User: The target is isoform 2 of Nucleoredoxin-like protein 2, from Amniota.

Target sequence: MVDVLGGRRLVTREGTVVEAEVALQNKVVALYFAAGRCSPSRDFTPLLCDFYTELVSEARRPAPFEVVFVSADGSAEEMLDFMRELHGSWLALPFHDPYRQ

Starting binder: QFEAVAYFDTAEEAVAEARRLQREYPDYAYMVPRADKNGRYAVMEISDASDSYILLVRDENGNDTIYFYDKDTGETLEFNLN

Expert: All structures and binding effects here are computed rather than measured, so they may be mistaken.

User: The first trial is R58->E. In the starting design, our initial reference, binder R58 only grazes target R61. What happens?

Expert: Predicted affinity is lower. An acid might seem a good partner for arginine, but E58 finds no steady contact. Binder Y30 also loses its packing on target F33, and binder L81 on target F65, which may explain the drop. The reference stays.

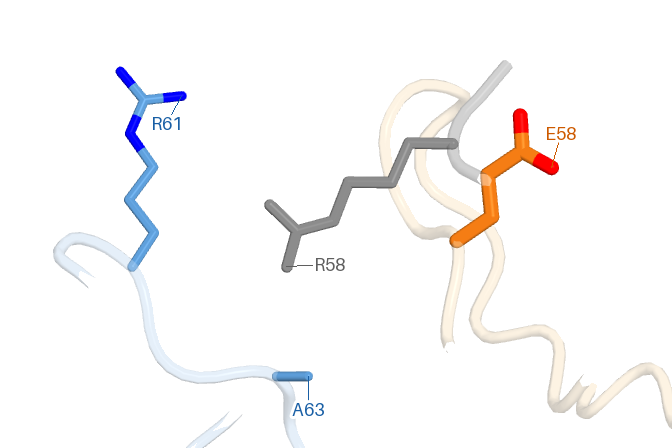
R58->E near target R61 and A63, with the old side chain gray, the new one orange and target residues blue. Throughout, dashed lines are the polar contacts of just the one model drawn; only those that persist from model to model count as bonds in the text.

User: What about V32->S? Binder V32, in strand 2, rests on target M1 and F33 and shares a backbone hydrogen bond with target L31.

Expert: Predicted affinity falls sharply, and the model cannot place the binder with confidence. Valine favors a strand and offers a nonpolar surface. Serine probably gives up both advantages just where the two backbones pair.

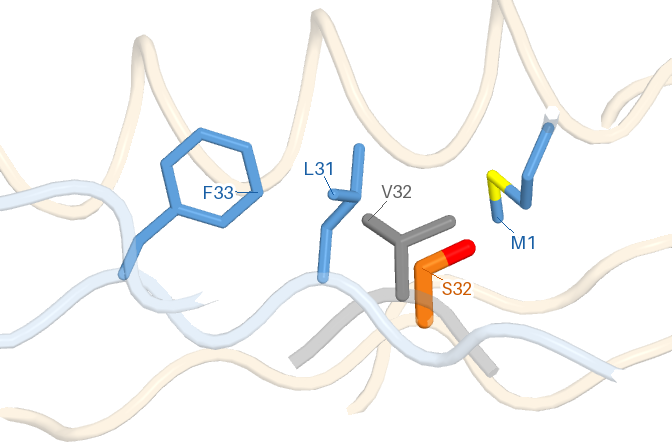
V32->S overlaid on the reference's pose, with target M1, L31 and F33.

User: Next come F2->L and I54->L. Binder F2 has no steady contact, while I54, in strand 4, lies against target F44, L48 and F51.

Expert: The pair has higher predicted affinity and becomes the reference. Binder L2 now reaches target F44, and L54 keeps target F44 and F51 but leaves L48. The leucines may fit this hydrophobic helical surface better, though neither can be credited separately.

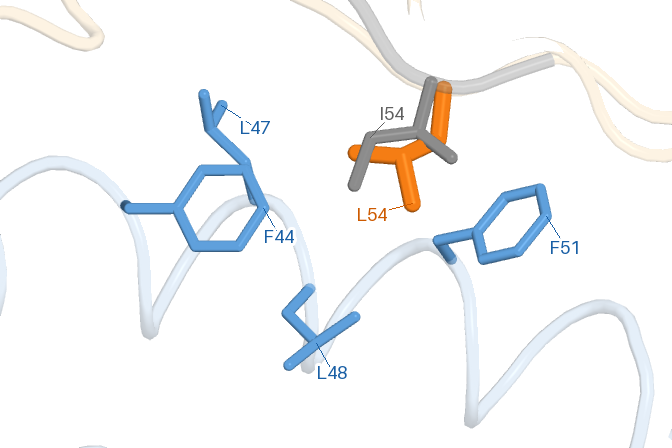
I54->L with target F44, L47, L48 and F51.

User: How do A49->F and L55->R fare? Binder A49, in a loop, sits on target D43 and F44, and binder L55 just brushes target F51.

Expert: They lower predicted affinity and are dropped. Binder F49 packs against target F44 and L47, and R55 still only skims target F51. Although some contacts appear elsewhere, binder L2 loses target F44. The added ring may disturb the packing there, but the arginine could also be responsible.

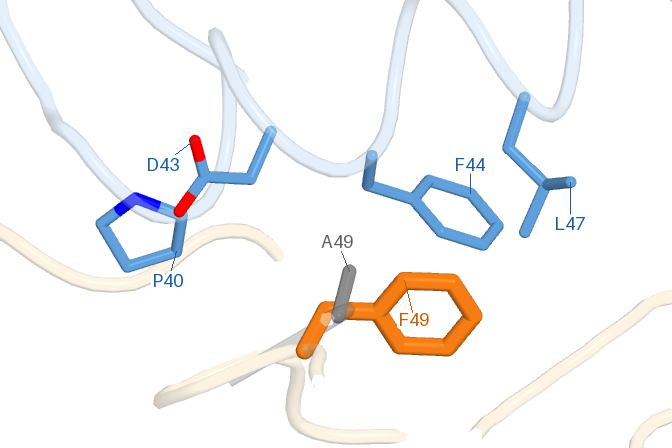
A49->F with target P40, D43, F44 and L47.

User: Consider E12->T, R19->G, Q22->M and L81->E. In binder helix 1, E12 touches target V4, R19 lies on target F33 and Y99, and Q22 on target F33. R19 and Q22 also hydrogen-bond to the backbones of Y99 and F33, respectively. Binder L81 contacts target V28, P64 and F65.

Expert: Predicted affinity is much lower, with no reliable binding position. Both side-chain hydrogen bonds become impossible, glycine tends to weaken a helix, and glutamate brings charge to a nonpolar patch. Any of these could contribute.

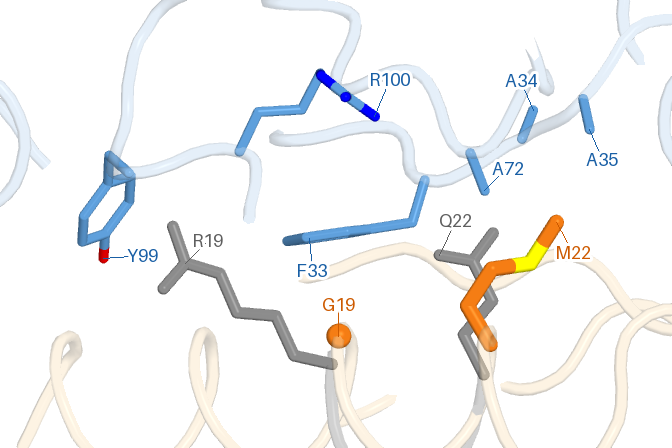
Q22->M and R19->G with target F33, A34, A35, A72, Y99 and R100.

User: And V32->F, K37->E, A49->G and L54->V? Binder V32 meets target M1, L31 and F33, and K37 has no lasting contact. Binder A49 touches target D43 and F44, and L54 touches target F44 and F51.

Expert: This set brings a large fall in predicted affinity and leaves the pose uncertain. Phenylalanine may crowd the strand pairing, while the smaller residues at binder positions 49 and 54 would cover less of target F44. Their effects cannot be separated.

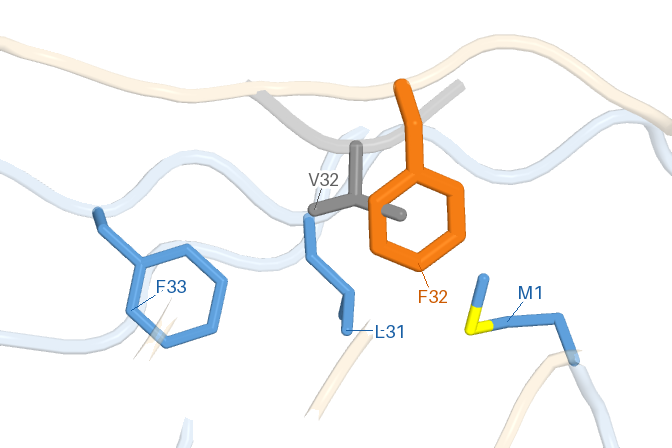
V32->F with target M1, L31 and F33.

User: Another trial combines A49->L, S52->T, L56->A and R58->H. Binder A49 rests on target D43 and F44, S52 grazes target L47, and L56 packs against target L55. Binder R58 now hydrogen-bonds to the backbone of target R61, despite their like charges.

Expert: The variant has far lower predicted affinity and no trustworthy placement. Plausibly, alanine at 56 is too short to reach target L55, or leucine at 49 is too bulky. The arginine's hydrogen bond may be missed too.

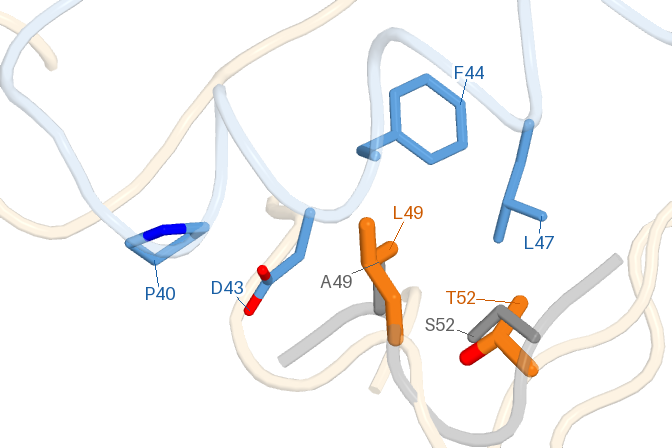
A49->L and S52->T with target P40, D43, F44 and L47.

User: What of L2->F, Y30->F, M31->A and L54->I? Binder L2 touches target F44, and L54 touches target F44 and F51. Binder Y30 packs and pairs backbones with target F33, while M31 lies among target A30, Y32 and L48.

Expert: Predicted affinity drops steeply, and no dependable complex emerges. Two substitutions restore starting residues, which did allow a pose, and Y30->F removes only a hydroxyl. That makes M31->A a reasonable suspect, since it would empty a hydrophobic recess, but it is not isolated.

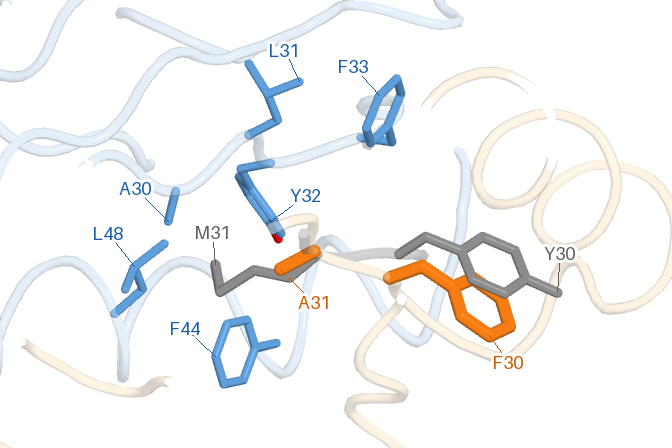
M31->A and Y30->F with target A30, L31, Y32, F33, F44 and L48.

User: Now P33->F alone. Binder P33, in strand 2, makes only glancing contact with target V29 and A30.

Expert: Predicted affinity is higher, so this is the new reference. Binder F33 packs on target A30. Binder F79 gains target V28 and F65, and binder R19 gains target Q101, though binder Q22 loses its hydrogen bond. Proline lacks a backbone NH and suits strands poorly, so replacing it may help this strand settle against the target.

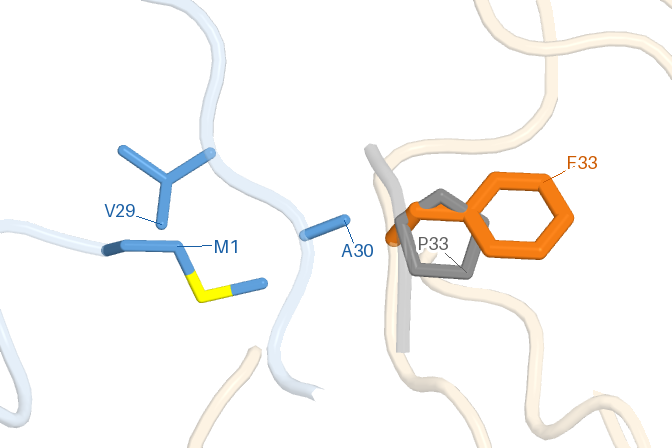
P33->F with target M1, V29 and A30.

User: Take V32->K, S47->V, F79->W and N80->I. Binder V32 pairs with target L31 and leans on target F33, while binder F79 covers target V28, V29, A30 and F65. Binder S47 and N80 barely reach target P40 and V28, respectively.

Expert: Much lower predicted affinity results, without a credible pose. Lysine puts charge at a nonpolar contact, and tryptophan may overfill the space at 79. Every replacement of binder V32 so far accompanies a large loss, although only serine is tested alone.

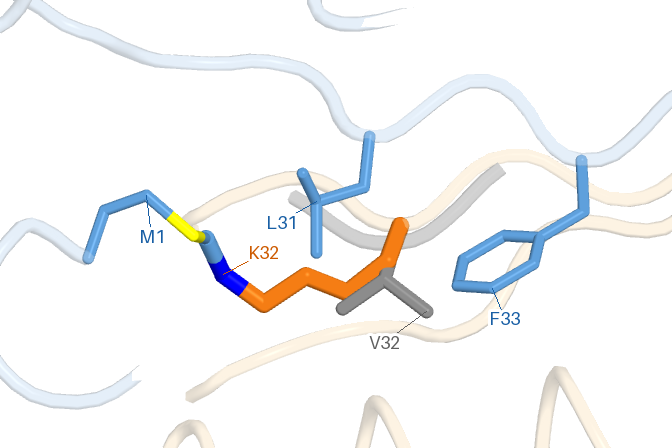
V32->K with target M1, L31 and F33.

User: What do Y28->K and N80->D do? Binder Y28, in a loop, lightly touches target P40, and N80 does the same with target V28.

Expert: Predicted affinity goes down, and the reference stands. Binder K28 skims target C38 and P40, while D80 still grazes target V28. Nearby, binder Y30 loses its packing on target F33, but binder Q22 and I46 gain contacts. These mixed changes offer no clear explanation.

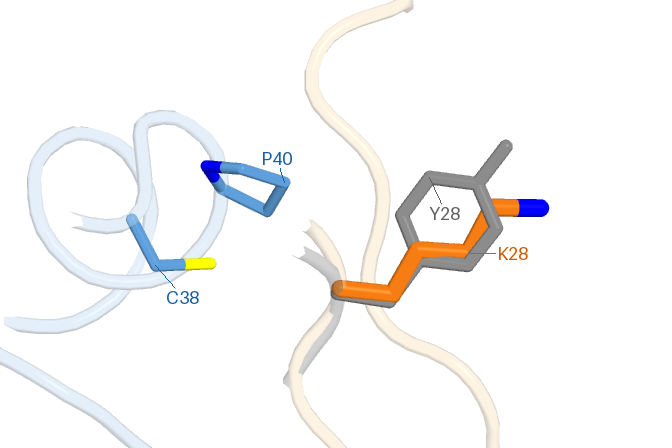
Y28->K with target C38 and P40.

User: Then there are A18->K, D48->E, L55->F and L81->A. Binder A18 sits against target F33, and D48 is near the like charge of target D43. Binder L55 brushes target F51, and L81 packs on target V28 and F65.

Expert: Predicted affinity is far lower, and the binder's position is unresolved. Lysine may not fit where alanine meets the target's ring, and shortening L81 would remove hydrophobic contact. Glutamate also keeps the unfavorable charge at 48. No single cause is established.

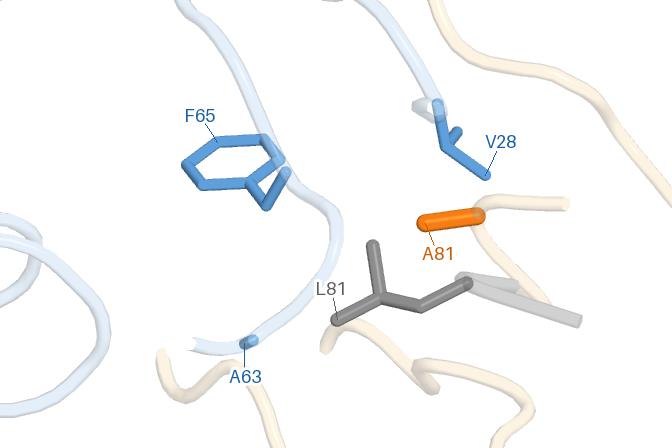
L81->A overlaid on the reference's pose, with target V28, A63 and F65.

User: What about N80->D by itself, given binder N80's faint contact with target V28?

Expert: Predicted affinity is essentially unchanged, so the reference keeps asparagine. Binder D80 has no steady target contact, which probably explains why the charge is tolerated. This points to Y28->K as the likelier cause of the earlier pair's decline.

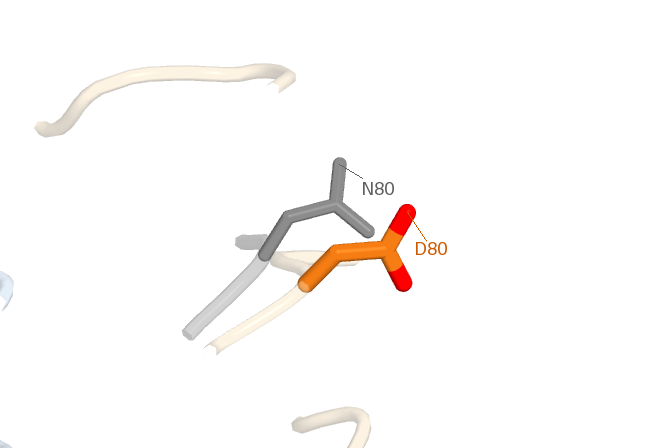
N80->D, with no target residue near enough to be drawn.

User: And Y30->W? Binder Y30 both packs against target F33 and hydrogen-bonds to it through the backbone.

Expert: Tryptophan gives lower predicted affinity. The backbone bond survives, but the packing on target F33 does not. Binder M31 also loses target F44, while binder I46 gains target Y32. The larger ring seems a poorer fit, so tyrosine stays.

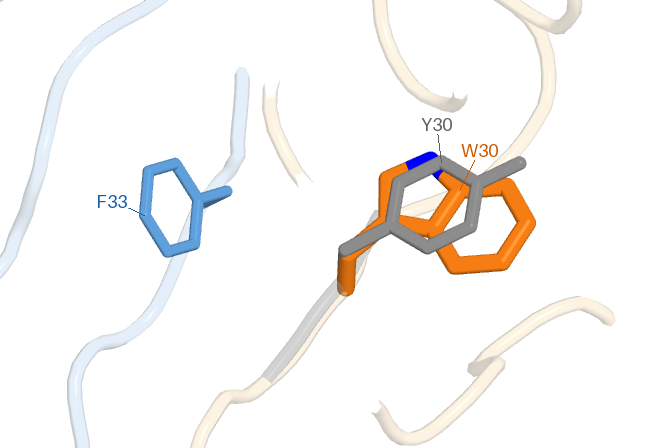
Y30->W with target F33.

User: How does F33->S compare? The binder's F33 currently rests on target A30.

Expert: Predicted affinity stays about level, and phenylalanine is retained. Binder S33 still touches target A30 and adds a hydrogen bond to the backbone of target V29. Since such different side chains perform alike, the earlier gain probably owes more to removing proline than to adding a ring.

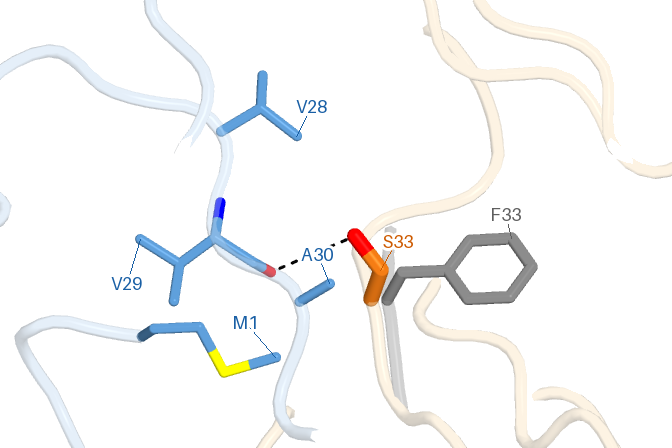
F33->S with target M1, V28, V29 and A30.

User: Next is I46->V. Binder I46, in strand 3, packs on target F44.

Expert: Though only one carbon is removed, predicted affinity is much lower. Binder V46 touches target P40 as well as F44, but binder Y30 loses its packing on target F33, and binder F79 leaves target V28 and F65. Isoleucine may hold the wider interface in position, although the local contacts do not explain so large a loss.

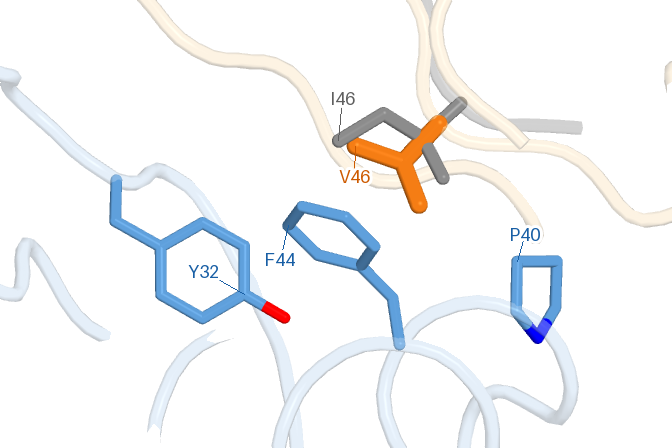
I46->V with target Y32, P40 and F44.

User: Consider Q22->E, S47->T, L56->W and I66->M. Binder Q22 now only skims target F33, A34 and A72, and S47 grazes target P40. Binder L56 lies on target F51 and L55, and I66 on target F51 and F65.

Expert: Together they raise predicted affinity and are carried forward as the reference. Binder E22 packs on target A72, while T47 still only brushes target P40. Binder W56 and M66 keep their predecessors' partners. A broad ring and a flexible chain may fill the hydrophobic surface around target F51 better, but the gain belongs to the whole set.

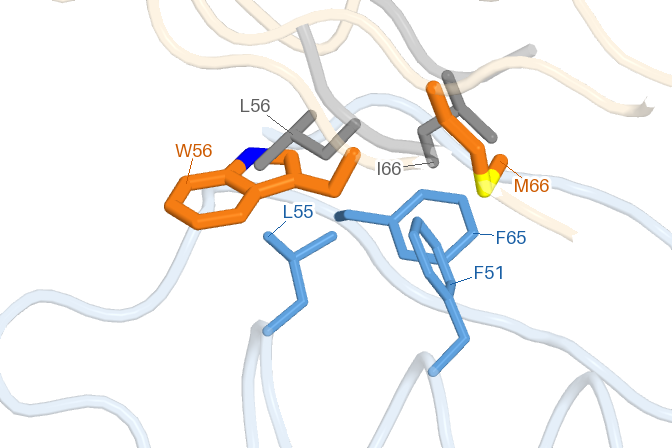
L56->W and I66->M with target F51, L55 and F65.

User: What happens with A29->K? Binder A29, in strand 2, sits against target A34.

Expert: There is a large drop in predicted affinity, with no convincing pose. Alanine lies right beside the paired backbones, where a long, charged side chain probably has no room.

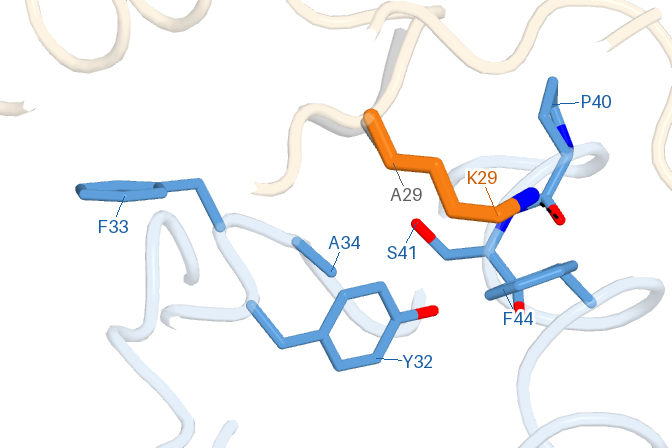
A29->K with target Y32, F33, A34, P40, S41 and F44.

User: And I46->V, L54->A, F79->M and L81->I? Binder I46 touches target F44, and L54 touches target F44 and F51. In this reference, binder F79 has no steady contact and L81 lies on target L55.

Expert: Predicted affinity ends up far lower. Binder M79 reaches target V28 and F65, I81 reaches target P64 and F65, and V46 touches target P40 and F44. However, binder A54 makes no steady contact, A49 leaves target D43 and F44, and Y30 stops packing on target F33. I46->V alone already carries a large penalty, and shrinking L54 may add to it.

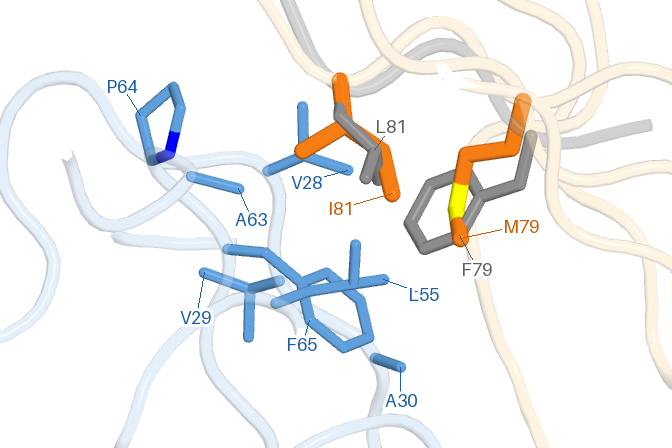
L81->I and F79->M with target V28, V29, A30, L55, A63, P64 and F65.

User: Which design comes out best, and what does this target want?

Expert: The best carries F2->L, Q22->E, P33->F, S47->T, I54->L, L56->W and I66->M. Its predicted affinity is much higher than the starting design's, and its interface is modelled with confidence.

Final binder: QLEAVAYFDTAEEAVAEARRLEREYPDYAYMVFRADKNGRYAVMEITDASDSYLLWVRDENGNDTMYFYDKDTGETLEFNLN

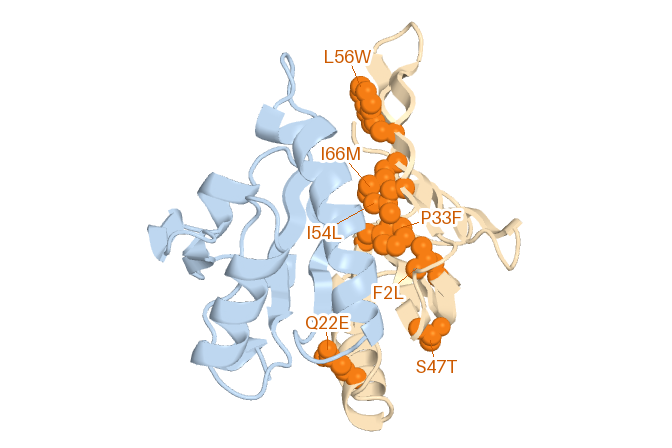
The whole final complex, with the target pale blue, the binder pale orange and side chains that differ from the start as orange spheres.

The predictions favor a binder strand that pairs with target L31 and F33 through binder V32 and Y30. Along it, they favor a small residue at 29, tyrosine over tryptophan at 30, methionine reaching target A30, Y32, F44 and L48 at 31, and valine at 32. Either phenylalanine or serine serves at 33.

They also favor hydrophobic cover for target F44, F51, L55 and F65, supplied by binder L2, I46, A49, L54, W56, M66 and L81. Binder V15, A18 and R19 enclose target F33, with R19 hydrogen-bonding to the backbone of target Y99. Apart from I46, support for these residues comes from contacts and combined substitutions.

The clearest things to avoid, according to the predictions, are lysine at binder position 29, serine at 32, proline at 33 and valine at 46, with smaller penalties for tryptophan at 30 and glutamate at 58.